# Changing an antibody Fv against a nucleotidyltransferase domain

The target is a polymerase beta nucleotidyltransferase domain-containing protein from Myxococcia.

Target sequence: MDLEPARDRILREVSAVAVIYLFGSAARDDLHASSDVDLAFLADRPLDPVARFALQERIAGDLHRDVDLVDLRTASTVMRVQVIVGGQILFERDPAERALFEASALGAYARLNEARRDILEDVRRSGRVHG

Starting antibody Fv, heavy variable domain then light: VH: EVQLQQSGPELVQPGASVKISCKTSGYDFTDKIIHWVKQSHGKSLEWIGGIFPLLGITSYKQSFKDKATLTVDKSSSTAYMELNSLTSEDSAVYYCATSRFDYWGQGTLVTVSA VL: DILLTQSPAILSVSPGERVSFSCRASQSIYNQLHWFQQRINGSPRLLIEYTTRLASGIPSRFSGSGSGTDFTLTINSVESEDIADYYCQQELSTPRTFGSGTKLEIK

Every structure and every verdict on binding in these notes is computed, not measured at the bench. H: and L: mark the binder's heavy and light chains, target residues are called "target", and numbering runs sequentially along each chain shown.

## Step 1: L:Glu91Val

The starting design serves as the first template. The change sits in the third CDR loop of the light chain, where a negatively charged glutamate gives way to a small, nonpolar valine. The model finds no dependable placement for the template on the target, so no contact can be assigned to L:Glu91.

Introducing L:Glu91Val into the binder decreases its predicted affinity for the target. The template stays as it is. The valine version has no dependable placement either, so the contacts offer no explanation.

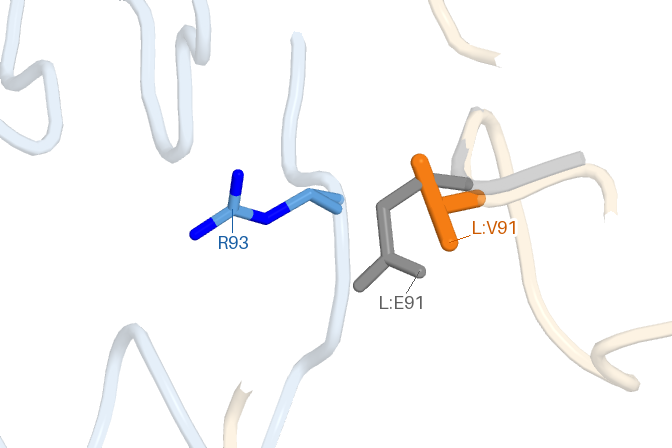
Close-up of L:Glu91Val near target Arg93, with the old side chain gray, the new one orange and the target's residues blue. These views use one predicted model apiece and draw its polar contacts as dashes; the text goes by what most predictions agree on, which may be fewer bonds.

## Step 2: L:Thr94Leu

This change is in the same light-chain loop. Threonine, small and polar, becomes leucine, larger and nonpolar. Again, the template offers no reliable contacts for the old residue.

Here L:Thr94Leu is examined on its own, and predicted binding to the target is greatly enhanced by it. The change is carried forward into a new template. A usable pose now appears, with L:Leu94 lightly touching target Arg93, Asp94 and Pro95. The extra nonpolar surface may help, but such slight contacts hardly account for so large a gain.

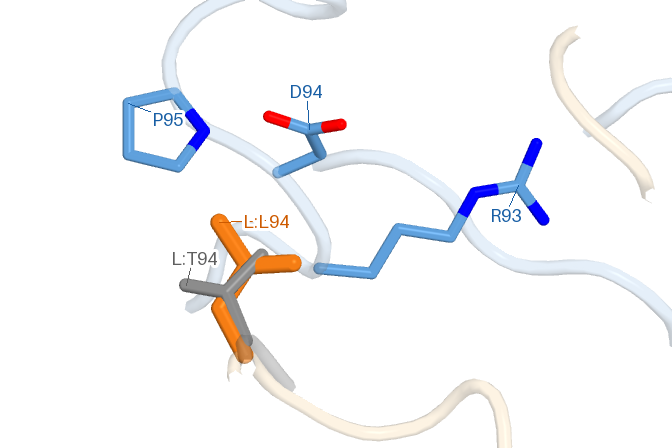
Close-up of L:Thr94Leu with target Arg93, Asp94 and Pro95.

## Step 3: L:Arg96Tyr

L:Arg96 lies near the end of the third light-chain CDR. In the template, its side chain hydrogen-bonds to the backbone of target Arg93. The change swaps a long, charged side chain for an aromatic one.

The L:Arg96Tyr variant of the binder keeps its predicted affinity, about level with the template, which is not replaced. L:Tyr96 rests against target Arg93 instead of hydrogen-bonding to its backbone. Elsewhere, H:Phe52 gains contacts with target Asp94 and Glu97, and H:Leu54 with target Leu100, while L:Asn31 and L:Tyr50 lose hydrogen bonds to the Val14 backbone and to Arg93. These gains and losses may roughly cancel.

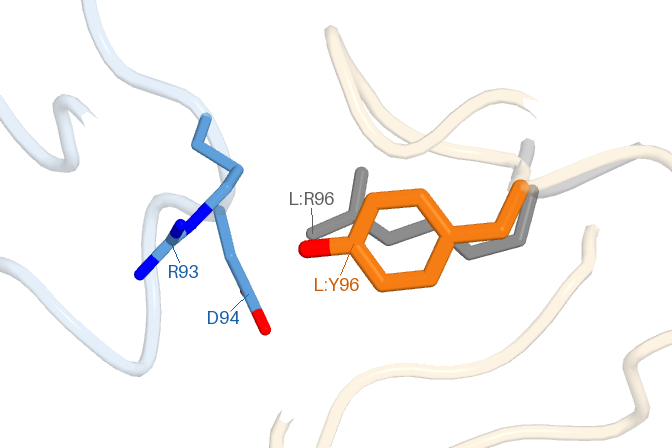
Close-up of L:Arg96Tyr with target Arg93 and Asp94.

## Step 4: L:Gln32Glu

L:Gln32 belongs to the first light-chain CDR, and its side chain hydrogen-bonds to the backbone of target Val17. Glutamate is nearly the same size, but it carries a negative charge where glutamine is neutral.

The effect of L:Gln32Glu on predicted target engagement is a large reduction relative to the template, which stays in place. The dependable pose is gone, so there are no new contacts to read. With size almost constant, the added negative charge is the likely problem.

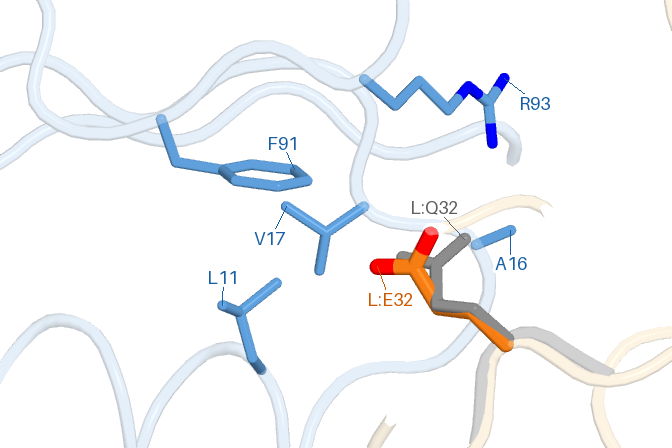
Close-up of L:Gln32Glu, laid onto the earlier design's pose, with target Leu11, Ala16, Val17, Phe91 and Arg93.

## Step 5: L:Leu92Met + L:Arg96Gly

Both changes fall in the third light-chain CDR. L:Leu92 packs against target Phe91, and L:Arg96 hydrogen-bonds through its side chain to the backbone of target Arg93. Methionine remains nonpolar, while glycine has no side chain beyond a hydrogen.

Introducing L:Leu92Met and L:Arg96Gly together greatly decreases the binder's predicted affinity for the target, and the template is kept. No reliable pose remains. Glycine cannot replace the side-chain contact at position 96, as tyrosine could in step 3, and this may contribute. The pair was not separated, so neither change can be blamed alone.

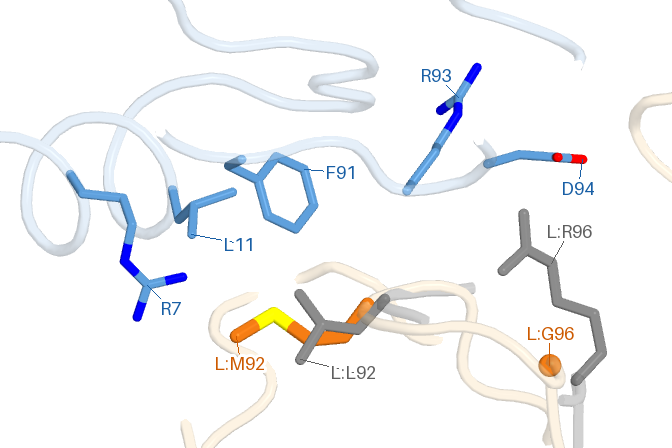
Close-up of L:Leu92Met + L:Arg96Gly, laid onto the earlier design's pose, with target Arg7, Leu11, Phe91, Arg93 and Asp94.

## Step 6: H:Arg100Trp + L:Tyr30Asn + L:Leu94Arg

Three loops change together. In the third heavy-chain CDR, H:Arg100 forms a salt bridge with target Asp44. In the first light-chain CDR, L:Tyr30 hydrogen-bonds to target Arg7 and Asp8 and packs against Asp8, Leu11 and Arg12. In the third light-chain CDR, L:Leu94 makes its light contact with target Arg93, Asp94 and Pro95.

Here the three changes are examined as a set, and predicted binding is greatly diminished by it. The template is unchanged, and the variant has no trustworthy pose. Tryptophan has no charge with which to keep the salt bridge to target Asp44, a plausible part of the loss. The set does not show how much each change matters.

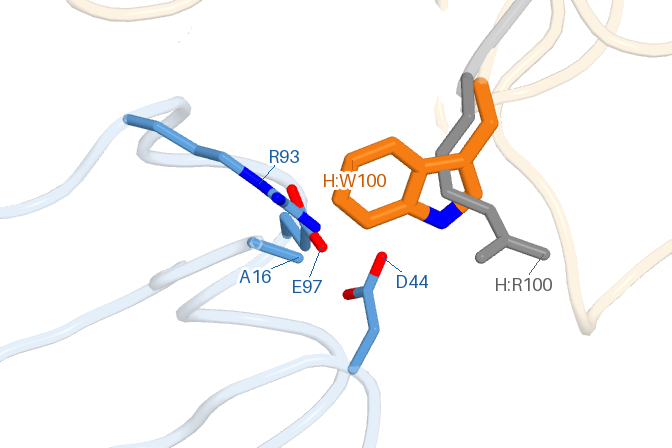
Close-up of H:Arg100Trp, laid onto the earlier design's pose, with target Ala16, Asp44, Arg93 and Glu97.

## Step 7: H:Arg100Asn + L:Tyr30Met + L:Asn31Phe

H:Arg100 and L:Tyr30 change again, starting from the contacts just described. They are joined by L:Asn31, also in the first light-chain CDR, whose side chain hydrogen-bonds to the backbone of target Val14. Asparagine is neutral, methionine is flexible and nonpolar, and phenylalanine is bulky and aromatic.

The H:Arg100Asn + L:Tyr30Met + L:Asn31Phe variant loses a great deal of predicted affinity, so the template carries on. Its placement is not dependable enough to give new contacts. The incoming side chains at L:30 and L:31 cannot form the hydrogen bonds made by the old ones, which may hurt, but the three effects remain tangled.

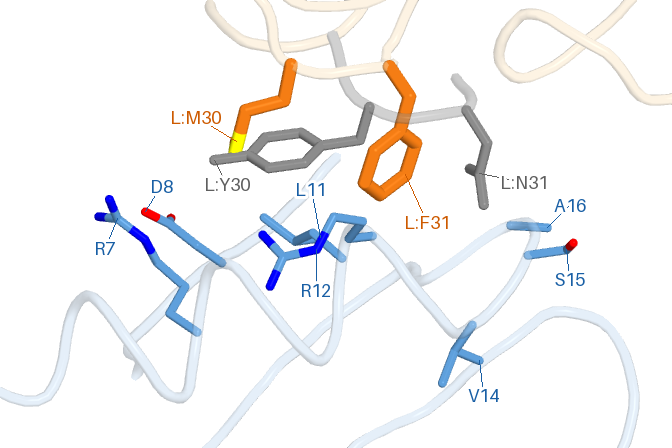
Close-up of L:Tyr30Met + L:Asn31Phe with target Arg7, Asp8, Leu11, Arg12, Val14, Ser15 and Ala16.

## Step 8: L:Leu94Glu

This is a single change at a position already met. L:Leu94 lightly touches target Arg93, Asp94 and Pro95, so an incoming glutamate would sit near one positive and one negative residue.

The effect of L:Leu94Glu on predicted target engagement is a large reduction relative to the template, which is retained. The model gives no reliable new contacts. Repulsion from target Asp94 may outweigh any attraction to target Arg93.

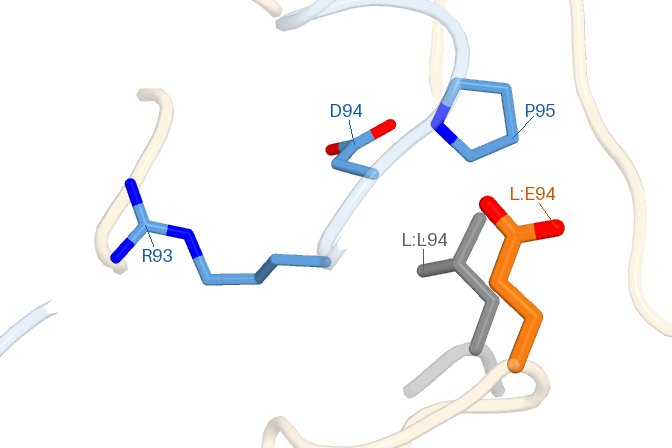
Close-up of L:Leu94Glu with target Arg93, Asp94 and Pro95.

## Step 9: H:His35Asp + H:Arg100Leu + L:Arg53Lys

H:His35, in the first heavy-chain CDR, makes slight contact with target Asp94. H:Arg100 holds its salt bridge with target Asp44. L:Arg53, in the second light-chain CDR, lies close to target Arg45, so two positive charges face each other. The lysine at 53 would keep that charge, whereas the aspartate at 35 adds a negative one and the leucine at 100 removes a positive one.

Introducing these three changes greatly decreases the binder's predicted affinity for the target. The template stands, and no dependable pose is left to compare. An aspartate near target Asp94 would put like charges together, a possible contributor, but the set does not isolate it.

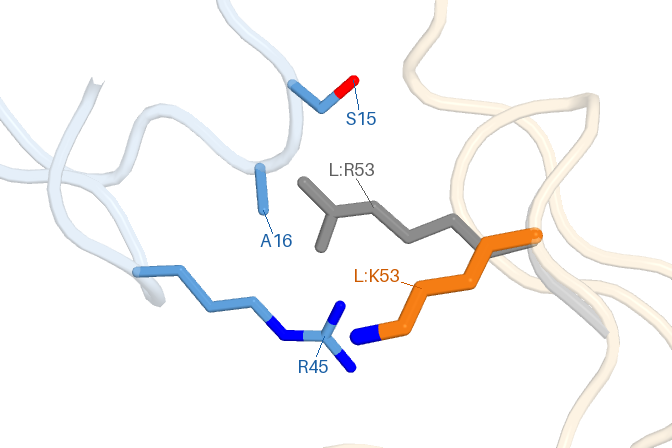
Close-up of L:Arg53Lys, laid onto the earlier design's pose, with target Ser15, Ala16 and Arg45.

## Step 10: H:Phe52Tyr

H:Phe52 sits in the second heavy-chain CDR and packs against target Ala96 and Leu100. Tyrosine keeps the aromatic ring and adds a hydroxyl group.

Here H:Phe52Tyr is examined alone, and predicted binding is enhanced by it. The tyrosine is carried forward in a new template. H:Tyr52 still packs against target Ala96, but its contact with Leu100 is no longer seen. On contacts alone the improvement is unexplained.

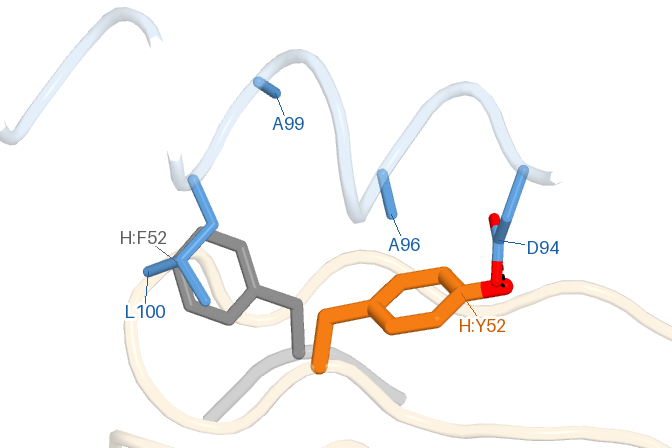
Close-up of H:Phe52Tyr with target Asp94, Ala96, Ala99 and Leu100.

## Step 11: L:Asn31Val + L:Tyr50Leu + L:Leu92Gln

All three changes are in the light chain, one in each CDR. The L:Asn31 side chain hydrogen-bonds to the backbone of target Val14. L:Tyr50 packs on target Ala16 and hydrogen-bonds to Arg93. L:Leu92 packs on target Phe91. The first two positions become nonpolar, and the third becomes polar.

The variant carrying all three loses much of its predicted affinity, and the template is kept. Without a reliable pose, there are no replacement contacts to weigh. Valine and leucine cannot make the side-chain hydrogen bonds of asparagine and tyrosine, which may matter, though the changes are not tested separately.

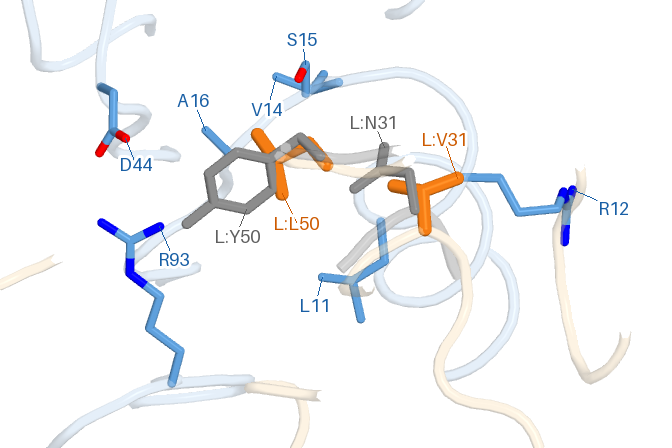
Close-up of L:Tyr50Leu + L:Asn31Val, laid onto the earlier design's pose, with target Leu11, Arg12, Val14, Ser15, Ala16, Asp44 and Arg93.

## Step 12: H:Ile33Lys + L:Leu94Thr + L:Arg96Tyr

H:Ile33, in the first heavy-chain CDR, packs on target Glu97. L:Leu94 touches target Arg93, Asp94 and Pro95 only lightly, and its change restores the threonine of the starting design. The L:Arg96 side chain hydrogen-bonds to the backbone of target Arg93; its change to tyrosine was seen alone in step 3, on an earlier template.

The effect of this trio on predicted target engagement is a large improvement relative to the template, and all three changes are carried forward. H:Lys33 forms a salt bridge with target Asp94. L:Thr94 pairs backbone to backbone with target Arg93 and packs on Asp94, while L:Tyr96 packs on Arg93.

Elsewhere, H:Tyr52 reaches target Glu97, and H:Leu55 and H:Ile57 reach Leu100. H:Arg100 no longer crowds the like charge of target Arg93, but L:Asn31 and L:Gln32 lose hydrogen bonds to the backbones of Val14 and Val17. The new pairing of opposite charges at target Asp94 is a likely help, but credit belongs to the set.

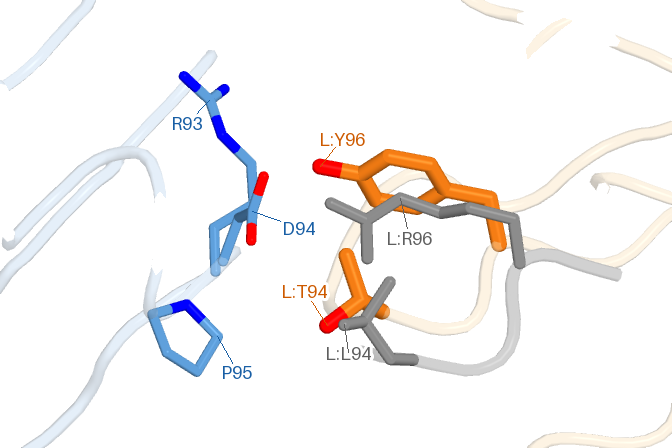
Close-up of L:Leu94Thr + L:Arg96Tyr with target Arg93, Asp94 and Pro95.

## Step 13: L:Gln32Lys + L:Ser93Val

L:Gln32 now makes only slight contact with target Leu11, Val14, Ser15 and Ala16. L:Ser93, in the third light-chain CDR, packs on target Arg93. One change brings a longer, positively charged side chain; the other replaces a small polar one with a nonpolar one.

Introducing L:Gln32Lys and L:Ser93Val together increases the binder's predicted affinity for the target, and both enter the new template. The L:Lys32 side chain hydrogen-bonds to the backbones of target Leu11, Val14 and Ser15 and packs on Leu11 and Ser15. L:Val93 packs on target Phe91, a match of nonpolar surfaces. Lysine's longer reach may explain its added contacts, but the two contributions are not separated.

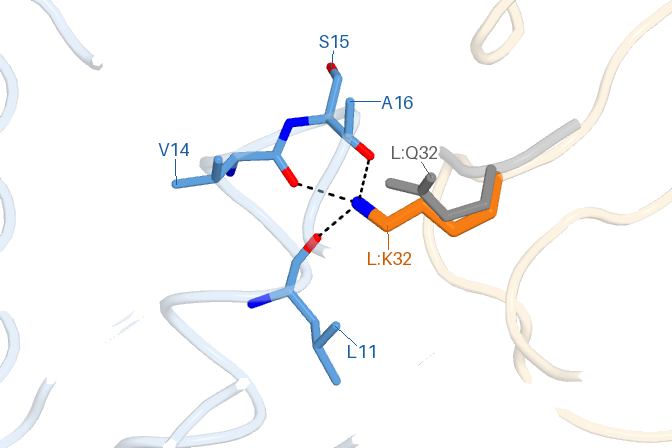
Close-up of L:Gln32Lys with target Leu11, Val14, Ser15 and Ala16.

## Step 14: L:Leu92Asp

L:Leu92 packs on target Phe91, one nonpolar side chain against another. Aspartate is shorter and negatively charged.

Here L:Leu92Asp is examined by itself, and predicted binding is greatly diminished by it. The template remains. L:Asp92 only grazes target Phe91 and Arg93. A charged group is probably a poor partner for the aromatic ring that leucine covered.

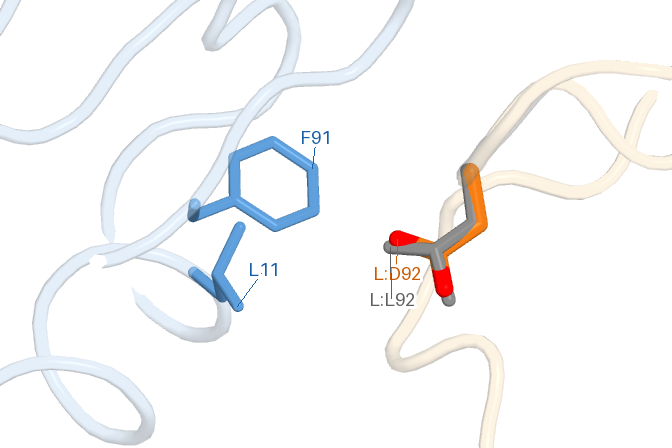
Close-up of L:Leu92Asp with target Leu11 and Phe91.

## Step 15: L:Lys32Leu + L:Leu92Phe + L:Thr94Tyr

L:Lys32 hydrogen-bonds to the backbones of target Leu11, Val14 and Ser15 and packs on Leu11 and Ser15. L:Leu92 packs on target Phe91. L:Thr94 pairs with the backbone of target Arg93 through its own backbone and packs on Asp94. The replacements are all large, two of them aromatic.

The L:Lys32Leu + L:Leu92Phe + L:Thr94Tyr variant loses much predicted affinity, leaving the template in place. L:Leu32 packs only on target Ala16. L:Phe92 still packs on target Phe91, and L:Tyr94 hydrogen-bonds to Asp94 and packs on Asp94 and Pro95.

L:Asn31 picks up hydrogen bonds to the backbones of target Leu11, Val14 and Ala16 but gives up one to Ser15. In the heavy chain, H:Ile57 loses Leu100 and H:Ser59 loses its hydrogen bond to Asp94. Leucine's inability to hydrogen-bond through its side chain is one likely cost, though the trio hides each share.

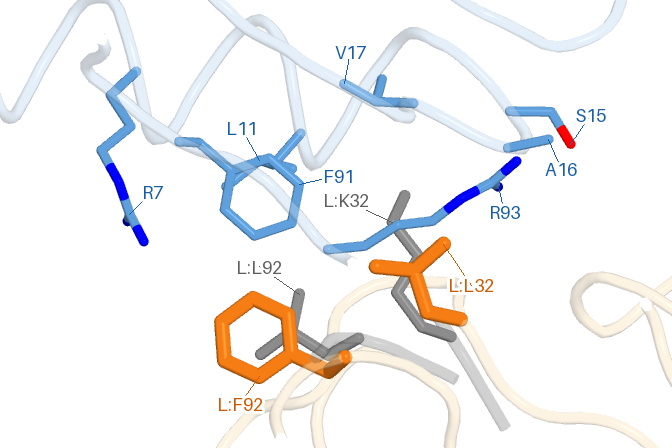
Close-up of L:Lys32Leu + L:Leu92Phe with target Arg7, Leu11, Ser15, Ala16, Val17, Phe91 and Arg93.

## Step 16: H:Ser59Ile

H:Ser59, in the second heavy-chain CDR, hydrogen-bonds to target Asp94. Isoleucine is larger and nonpolar.

The effect of H:Ser59Ile on predicted target engagement is comparable to the template, so the serine stays. H:Ile59 packs on target Asp94, Pro95 and Ala96, while H:Tyr52 gains contact with Asp94 and H:Ile57 with Ala99. The extra packing may offset the lost hydrogen bond.

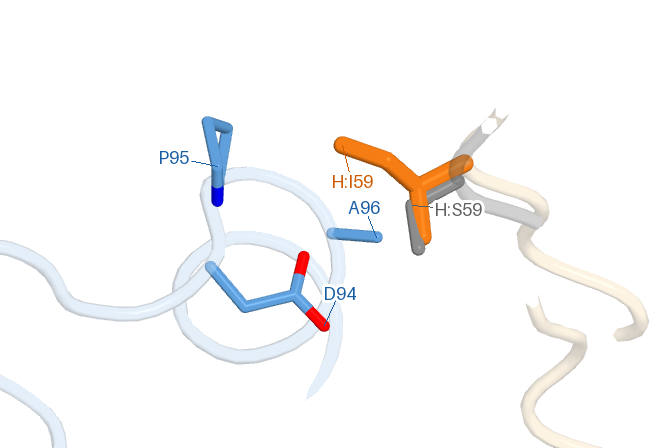
Close-up of H:Ser59Ile with target Asp94, Pro95 and Ala96.

## The overall best design

The best design is the template formed in step 13, predicted to bind far better than the start. It differs by H:Ile33Lys, H:Phe52Tyr, L:Gln32Lys, L:Ser93Val and L:Arg96Tyr; L:94 is threonine again, as at the start.

Final design, heavy variable domain then light: VH: EVQLQQSGPELVQPGASVKISCKTSGYDFTDKKIHWVKQSHGKSLEWIGGIYPLLGITSYKQSFKDKATLTVDKSSSTAYMELNSLTSEDSAVYYCATSRFDYWGQGTLVTVSA VL: DILLTQSPAILSVSPGERVSFSCRASQSIYNKLHWFQQRINGSPRLLIEYTTRLASGIPSRFSGSGSGTDFTLTINSVESEDIADYYCQQELVTPYTFGSGTKLEIK

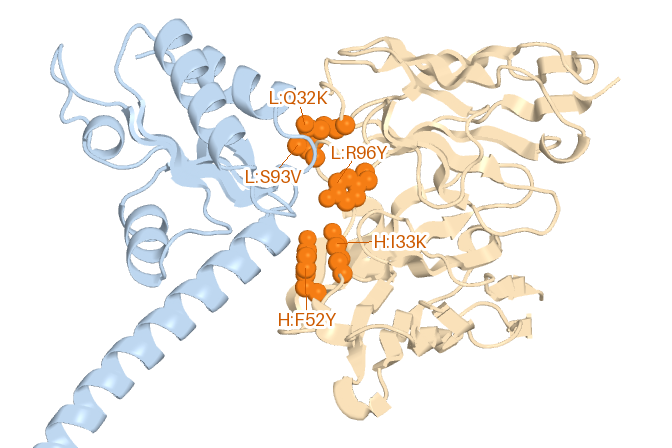
The whole final complex, with the target pale blue, the binder pale orange and the side chains that differ from the start shown as orange spheres.

## What this target wants from a binder

Around target Asp94, the predictions favor positive or polar groups from the heavy chain: H:Lys33 for a salt bridge, H:Tyr52 and H:Ser59 for hydrogen bonds. Tyrosine at H:52 is supported by a test of its own, lysine at H:33 only as part of a set. H:59 appears tolerant, since isoleucine does about as well. Nearby, target Ala96 and Leu100 suit nonpolar contacts from H:Leu54, H:Leu55 and H:Ile57.

Target Phe91 calls for a nonpolar partner. Leucine at L:92 is favored and aspartate there is strongly disfavored; methionine, glutamine and phenylalanine appear only in failing sets, so their own effects are open. Valine at L:93 also packs here, though it was tested only alongside L:Lys32.

Near target Leu11, Val14 and Ser15, the predictions favor a side chain at L:32 that reaches and hydrogen-bonds to the backbone, as lysine does. Glutamate is strongly disfavored, and leucine fails only in company. L:Tyr30, L:Asn31 and L:Tyr50 are best kept for now, because every set that replaces them does worse, though none proves their individual worth.

At L:94, beside target Arg93 and Asp94, glutamate is the clear choice to avoid. Leucine helps early and threonine serves later within a successful set, so the best residue seems to depend on its surroundings. At L:96, tyrosine can stand in for arginine, while glycine is a doubtful choice.

H:Arg100 also deserves caution. Its replacements all come in failing sets, yet its salt bridge to target Asp44 is absent from the final model, where it lies near the like charge of target Arg45. The predictions advise against casual replacement there without showing that arginine is ideal.